Researcher: The target is a WYL domain-containing protein from Enterobacterales, possibly a single domain of it: MLGSPSKRLEDLSLVQRDRLAYIDFRLYFFGEIGRPDLIERFGVAPAGATRDLALYREIVPHNITFDGSNKIYRIGQAFSPLF

The starting nanobody, numbered sequentially along its chain, is: QVQLVESGGGPVEAGGSLRLSCAASGRTFSDYFYAWFRQAPGKEREFLSVLNARRGFTSIADSVKGRFTMSRDPAKITVYLQMNGLKPEDTAVYYCAAVAVSGGRPGGSESGFDDWGQGTQVTVSS

The two are predicted to dock like this:
Amino acid sequence: MLGSPSKRLEDLSLVQRDRLAYIDFRLYFFGEIGRPDLIERFGVAPAGATRDLALYREIVPHNITFDGSNKIYRIGQAFSPLF
Amino acid sequence: QVQLVESGGGPVEAGGSLRLSCAASGRTFSDYFYAWFRQAPGKEREFLSVLNARRGFTSIADSVKGRFTMSRDPAKITVYLQMNGLKPEDTAVYYCAAVAVSGGRPGGSESGFDDWGQGTQVTVSS
Repeated sequence: MLGSPSKRLEDLSLVQRDRLAYIDFRLYFFGEIGRPDLIERFGVAPAGATRDLALYREIVPHNITFDGSNKIYRIGQAFSPLF
Repeated sequence: QVQLVESGGGPVEAGGSLRLSCAASGRTFSDYFYAWFRQAPGKEREFLSVLNARRGFTSIADSVKGRFTMSRDPAKITVYLQMNGLKPEDTAVYYCAAVAVSGGRPGGSESGFDDWGQGTQVTVSS
């Protein structure tokens, strides 16, 4: 069920990979990402941003956590760059 | 460990444009974050933008969004800051900074960057 992160990426389009790579970048550099960051960068609808974040979390669950108090995603303690 | 040399600064009239360059050397270009900061007289350094050199991803500070863009040329081992619609309040020394991607999570804080250039002066006349 849980294939390697690299194998999960092979099934994605280049556009999908770019969106996930941006999540990876923002988590690593800033320690956080919100749906507005994806919407601003890629022009995706809010539901699309939610789907991108959910997919990222599915592939690398230890890289990302949700801060419900501030409604923002934060870098996971065991972060390892996917890209 | 990365040596950084900024260039392209100088006097410019309000509304004008400049492109700053930051030539990097000493380490593998793609392994670093590069950033631009600026410092006006009597003020703290202000974060302007960051670039992930491997993929070319950038983020621009709200204060200059829409006017400034950051880019790279891997063949020339150089990052750029394109500045349009310049205003007198953009007058400052502009600095390039770098930190290894593997070395941490710098955020927009100047303390998160290990290597700095000498700076290049931009002076915008009204």

Modeller: All structures and binding outcomes here are predictions from modelled complexes, not measurements.

Researcher: The first design changes the binder's phenylalanine 57 to leucine and phenylalanine 113 to valine. Phe57, in CDR2, lies against the target's Ala21, Tyr22 and Phe25, and Phe113, in CDR3, against its Phe29. Is that a gain, a loss or neutral?

Modeller: A large predicted loss, with no reliable placement of the binder. Both substitutions trade a ring for a smaller side chain, probably leaving the target's aromatic surface less well covered.

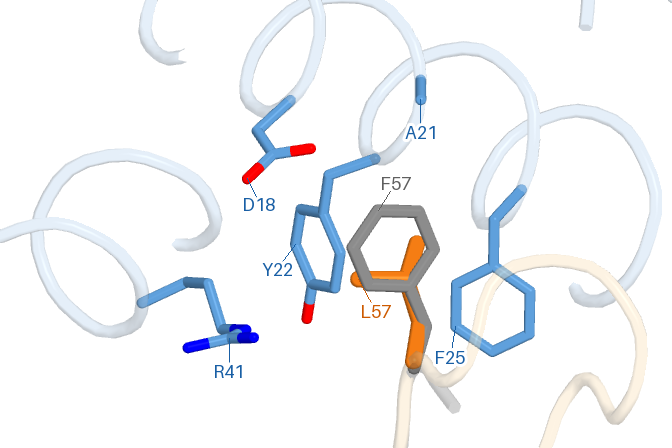
Phenylalanine 57 to leucine, overlaid on the earlier pose near Ala21, Tyr22 and Phe25, with old side chains gray, new ones orange and target residues blue. These views use one predicted model apiece and draw its polar contacts as dashes; the discussion ignores those that don't recur across predictions.

Researcher: Do valine 50 to phenylalanine and glycine 107 to phenylalanine damage the interface? Val50, in CDR2, touches the target's Phe29 and Phe30, while Gly107, in CDR3, forms a backbone-to-backbone hydrogen bond with Phe29.

Modeller: Yes, predicted binding suffers greatly, and the pose is uncertain. Either ring could crowd a spot where a small residue lets the chains approach closely.

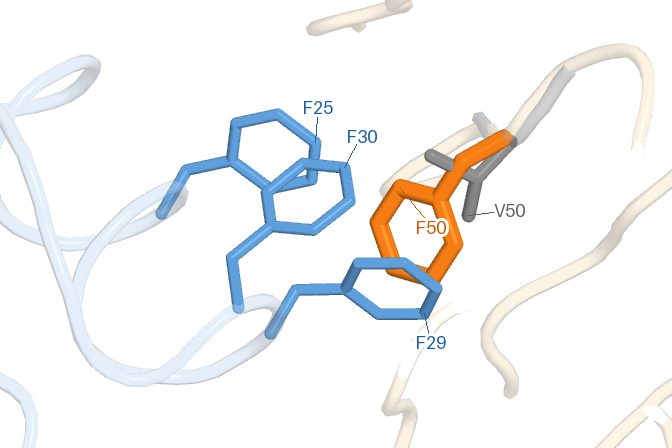
Valine 50 to phenylalanine, overlaid on the earlier pose beside the target's Phe25, Phe29 and Phe30.

Researcher: In CDR3, Gly104 grazes the target's Tyr28, and Arg105 rests on Tyr28 and Ile75. Will glycine 104 to histidine with arginine 105 to lysine bind worse?

Modeller: No, about equally in the prediction. His104 reaches the target's Phe29, but Lys105 has no stable contact and the binder's Pro106 leaves Phe29. The new packing may offset what is lost. We keep the starting sequence as the working design.

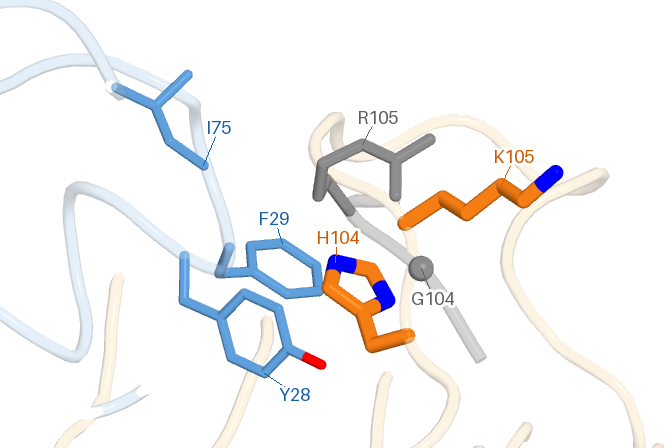
Glycine 104 to histidine and arginine 105 to lysine, with the target's Tyr28, Phe29 and Ile75.

Researcher: How does valine 50 to lysine with glycine 103 to proline compare? Val50 sits on the target's Phe29 and Phe30, and Gly103, in CDR3, has no lasting contact.

Modeller: It is predicted to bind far worse, without a dependable pose. Burying a charge among phenylalanines is likely costly, though proline could also distort the loop.

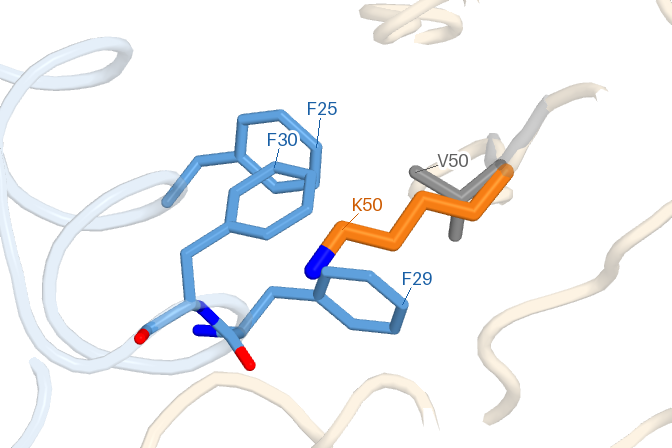
Valine 50 to lysine, superimposed on the earlier pose near the target's Phe25, Phe29 and Phe30.

Researcher: Take phenylalanine 57 to tyrosine with serine 59 to glutamine. Phe57 covers the target's Ala21, Tyr22 and Phe25, while Ser59, also in CDR2, hydrogen-bonds to its Arg26 and touches Phe30. Gain, loss or neutral?

Modeller: A predicted loss, and the binder's position is unresolved. The added hydroxyl may fit poorly against the target's helix, or glutamine may be too long to keep serine's hydrogen bond.

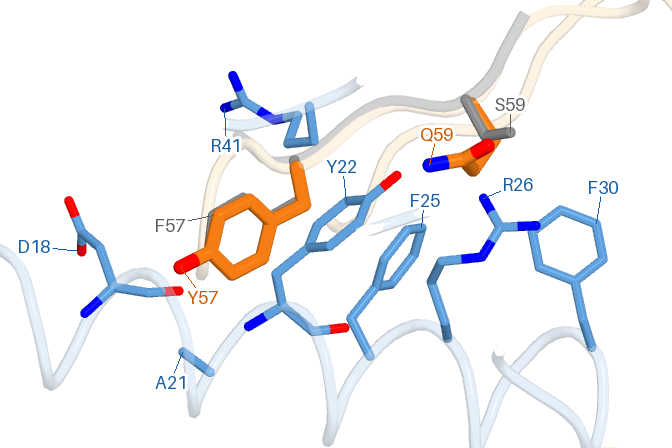
Phenylalanine 57 to tyrosine and serine 59 to glutamine, overlaid on the earlier pose by the target's Tyr22, Phe25, Arg26 and Phe30.

Researcher: Phe33, in CDR1, contacts the target's Phe25, Tyr28 and Phe29, and Phe113 shares Phe29. Do phenylalanine 33 to alanine and phenylalanine 113 to leucine harm the interface?

Modeller: Yes, binding likely suffers badly, and no convincing pose emerges. Alanine would leave a gap in the aromatic cluster, and leucine lacks a ring's flat face. Their shares of the loss cannot be separated.

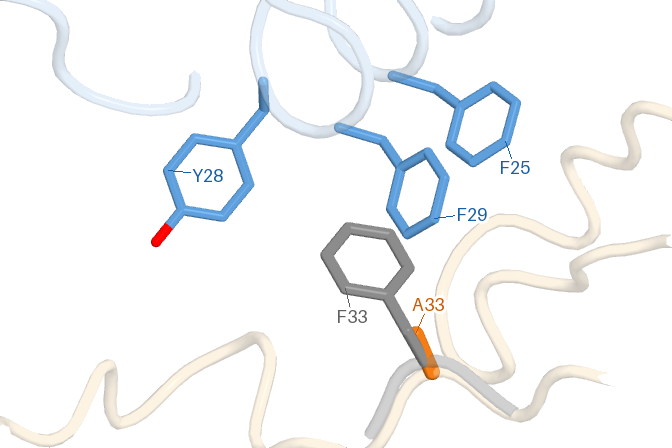
Phenylalanine 33 to alanine, placed on the earlier pose with the target's Phe25, Tyr28 and Phe29.

Researcher: Will glycine 104 to leucine with arginine 105 to glycine bind worse? Gly104 only brushes the target's Tyr28, whereas Arg105 leans on Tyr28 and Ile75.

Modeller: Yes, far worse by prediction, with no trustworthy pose. Lysine at 105 loses those contacts in a design that holds up, so they alone hardly explain this. Glycine may loosen the loop, or leucine may redirect it.

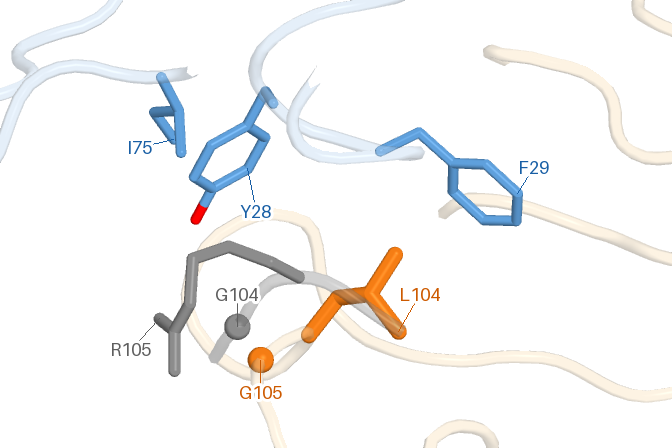
Arginine 105 to glycine and glycine 104 to leucine, overlaid on the earlier pose near the target's Tyr28, Phe29 and Ile75.

Researcher: How does phenylalanine 57 to tyrosine fare alongside glycine 103 to serine? Phe57 meets the target's Ala21, Tyr22 and Phe25, and Gly103 has no regular partner.

Modeller: It is expected to bind worse than the working design, and its pose is uncertain. Tyr57 now appears in two losses, which casts suspicion on the hydroxyl, although the loop may also need glycine at 103.

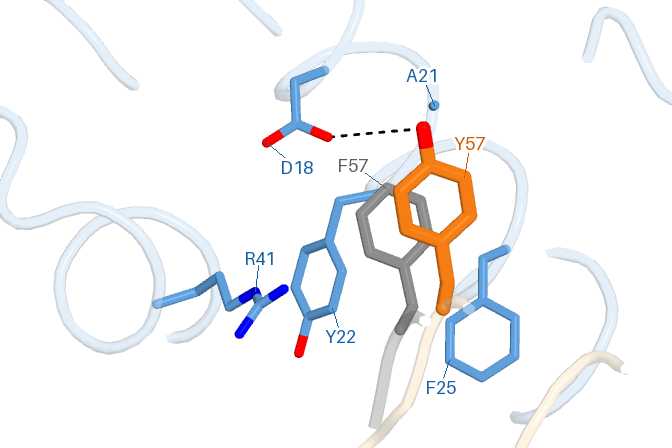
Phenylalanine 57 to tyrosine, with the target's Asp18, Ala21, Tyr22, Phe25 and Arg41.

Researcher: How would you label valine 50 to isoleucine with glycine 107 to serine? Val50 touches the target's Phe29 and Phe30, and Gly107 bonds to the Phe29 backbone.

Modeller: A predicted loss, again without a secure pose. These small additions cost less than phenylalanines at the same positions, which suggests that space is tight at one or both.

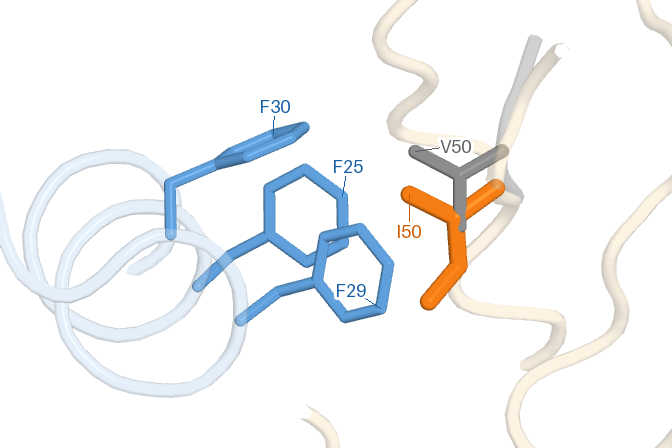
Valine 50 to isoleucine, beside the target's Phe25, Phe29 and Phe30.

Researcher: Does phenylalanine 57 to tyrosine with phenylalanine 113 to aspartate damage the interface? The original rings contact the target's Ala21, Tyr22 and Phe25, and its Phe29, respectively.

Modeller: Yes, predicted binding falls sharply, and the binder has no reliable placement. The drop exceeds those of the other Tyr57 designs, plausibly because aspartate puts a charge where Phe29 had a nonpolar partner.

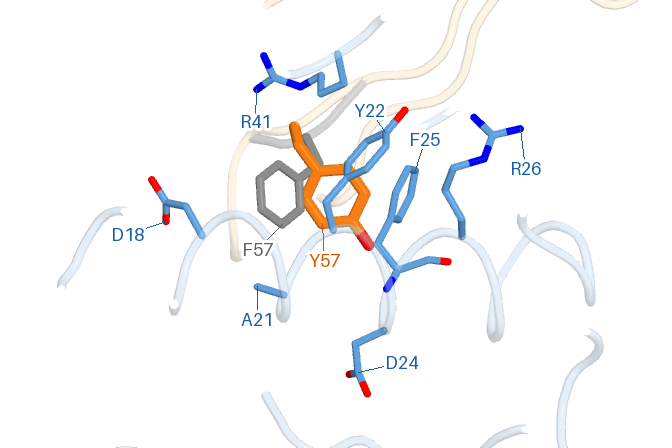
Phenylalanine 57 to tyrosine, superimposed on the earlier pose near the target's Ala21, Tyr22 and Phe25.

Researcher: In CDR2, Asn52 touches the target's Phe25, while Arg55 forms a salt bridge with its Asp18 and contacts Ala21. Will asparagine 52 to leucine with arginine 55 to aspartate bind worse?

Modeller: No, about equally in the model. Leu52 stays on Phe25, Asp55 makes no lasting contact, and the binder's Arg54 gains a hydrogen bond to the backbone of the target's Phe83. The salt bridge seems dispensable, or its loss is compensated. The working design is unchanged.

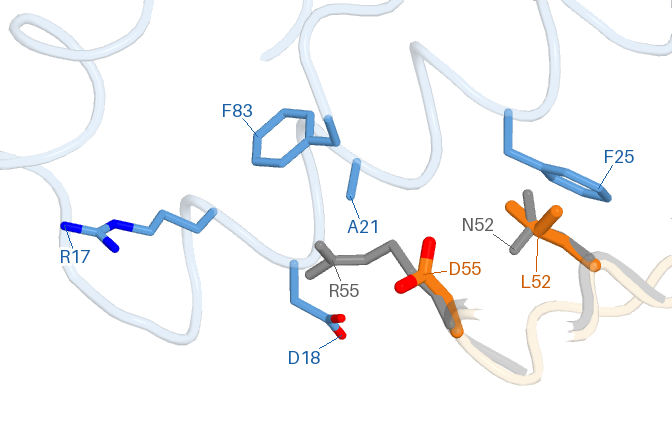
Arginine 55 to aspartate and asparagine 52 to leucine, with the target's Asp18, Ala21, Phe25 and Phe83.

Researcher: How does valine 101 to phenylalanine with glycine 108 to proline compare? In CDR3, Val101 rests on the target's Tyr28 and hydrogen-bonds to it through the backbone, and Gly108 skims Phe29 and Phe30.

Modeller: It is predicted to bind far better and becomes the working design. Pro108 packs against Phe29 and Phe30, while Phe101 keeps only the hydrogen bond. The binder's Pro106 gains Tyr28, Arg105 leaves Tyr28 and Ile75, and Gly107 loses its backbone bond. Proline probably supplies nonpolar surface and stiffens a glycine-rich loop, but Phe101 may contribute too.

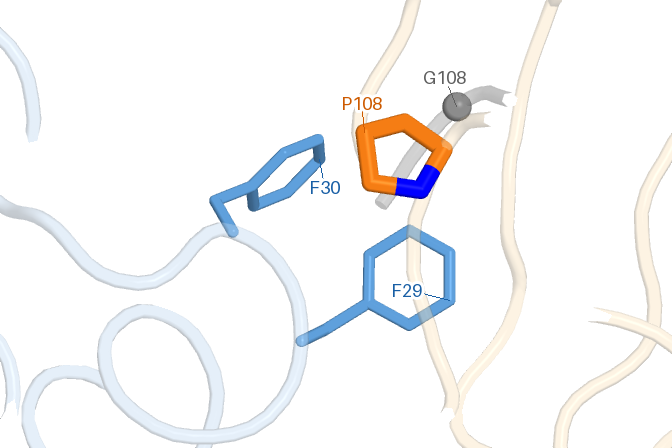
Glycine 108 to proline, next to the target's Phe29 and Phe30.

Researcher: Next come serine 30 to aspartate and proline 108 to glycine. Ser30, in CDR1, has no stable contact, and Pro108 lies on the target's Phe29 and Phe30. Gain, loss or neutral?

Modeller: A large predicted loss, with an uncertain pose. Phe101 is still present, so this supports a role for the proline ring, although an effect of Asp30 cannot be excluded.

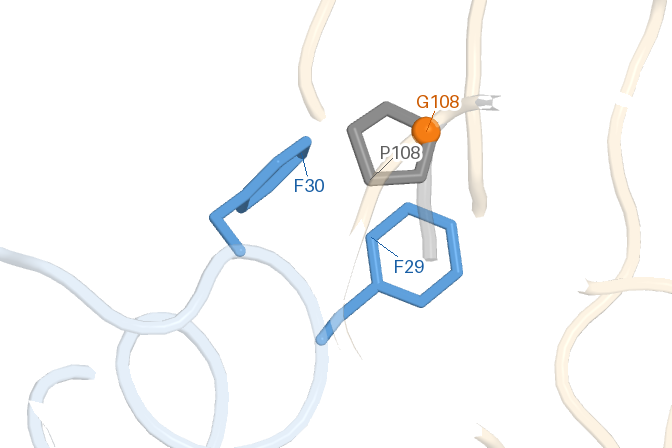
Proline 108 to glycine, with the target's Phe29 and Phe30.

Researcher: Arg55 now touches the target's Ala21 and Phe83, and Phe113 still meets its Phe29. Do arginine 55 to threonine and phenylalanine 113 to serine hurt the interface?

Modeller: Yes, binding likely suffers severely, and no dependable pose is found. I suspect Ser113, since position 55 tolerates aspartate in an earlier design, whereas every design replacing Phe113 fares far worse.

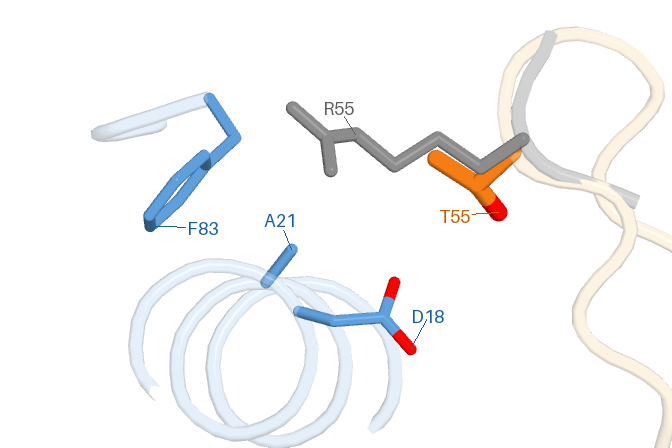
Arginine 55 to threonine, overlaid on the earlier pose near the target's Asp18, Ala21 and Phe83.

Researcher: Will asparagine 52 to leucine with glycine 104 to arginine bind worse? Asn52 contacts the target's Phe25, and Gly104 now has no consistent contact.

Modeller: No, better by prediction, and both substitutions enter the working design. Leu52 remains on Phe25, and Arg104 just brushes the target's Tyr28. The binder's Phe101 now packs against Tyr28 and the target's Pro81, and Arg105 hydrogen-bonds to the Tyr28 backbone. Leucine suits an aromatic neighbour, but it also appears in a neutral design, so the gain may partly reflect CDR3 settling differently.

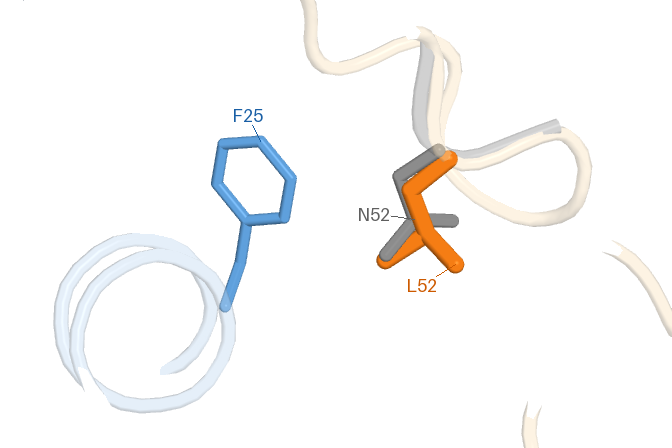
Asparagine 52 to leucine, beside the target's Phe25.

Researcher: How does phenylalanine 57 to valine with arginine 105 to phenylalanine compare? Phe57 spans the target's Asp18, Ala21, Tyr22 and Phe25. Arg105 bonds to the Tyr28 backbone and lies against Tyr28 and Ile75.

Modeller: It is predicted to bind worse. Val57 reaches only Tyr22 and Phe25, and Phe105 holds no stable contact. The binder's Ser59 picks up Phe25, but its Asp62 comes close to the target's like-charged Glu40. Reduced coverage, the lost hydrogen bond and repulsion could all contribute.

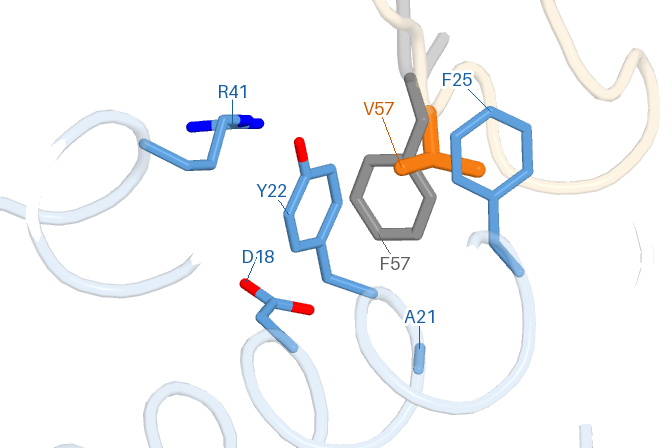
Phenylalanine 57 to valine, with the target's Asp18, Ala21, Tyr22, Phe25 and Arg41.

Researcher: Which design is best overall?

Modeller: The working design carrying Leu52, Phe101, Arg104 and Pro108. It has a confidently modelled interface and is predicted to bind far better than the start: QVQLVESGGGPVEAGGSLRLSCAASGRTFSDYFYAWFRQAPGKEREFLSVLLARRGFTSIADSVKGRFTMSRDPAKITVYLQMNGLKPEDTAVYYCAAVAFSGRRPGPSESGFDDWGQGTQVTVSS

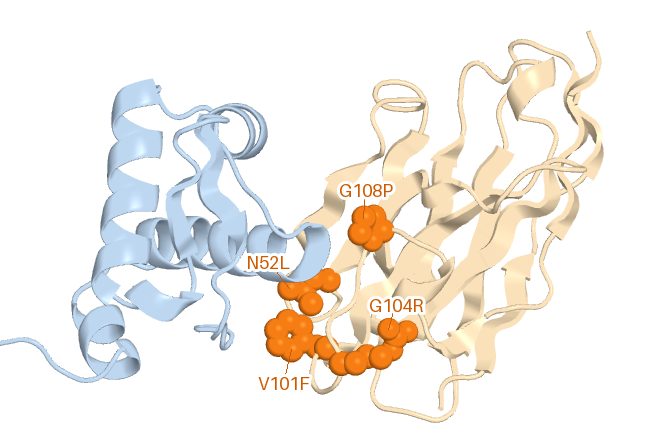
The whole final complex, with the target pale blue, the binder pale orange and the side chains that differ from the start as orange spheres.

Researcher: What does this target want from a binder?

Modeller: The predictions favor close nonpolar coverage of the target's Phe25, Tyr28, Phe29 and Phe30. On the binder, that means phenylalanines at 33, 47, 57 and 113, a compact valine at 50 and proline at 108, supported by Leu52, Phe101 and Pro106.

Polar contacts surround that core. The binder's Ser59 pairs with the target's Arg26, Lys65 with Glu40, Arg54 with the Phe83 backbone, and Phe101 and Arg105 with Tyr28. Positions 55 and 104 appear more tolerant.

The predictions argue against shrinking the core rings, adding a hydroxyl at 57, putting charge at 50 or 113, enlarging 50 and 107, or returning 108 to glycine. Because the substitutions come in pairs, each single-position preference remains an inference.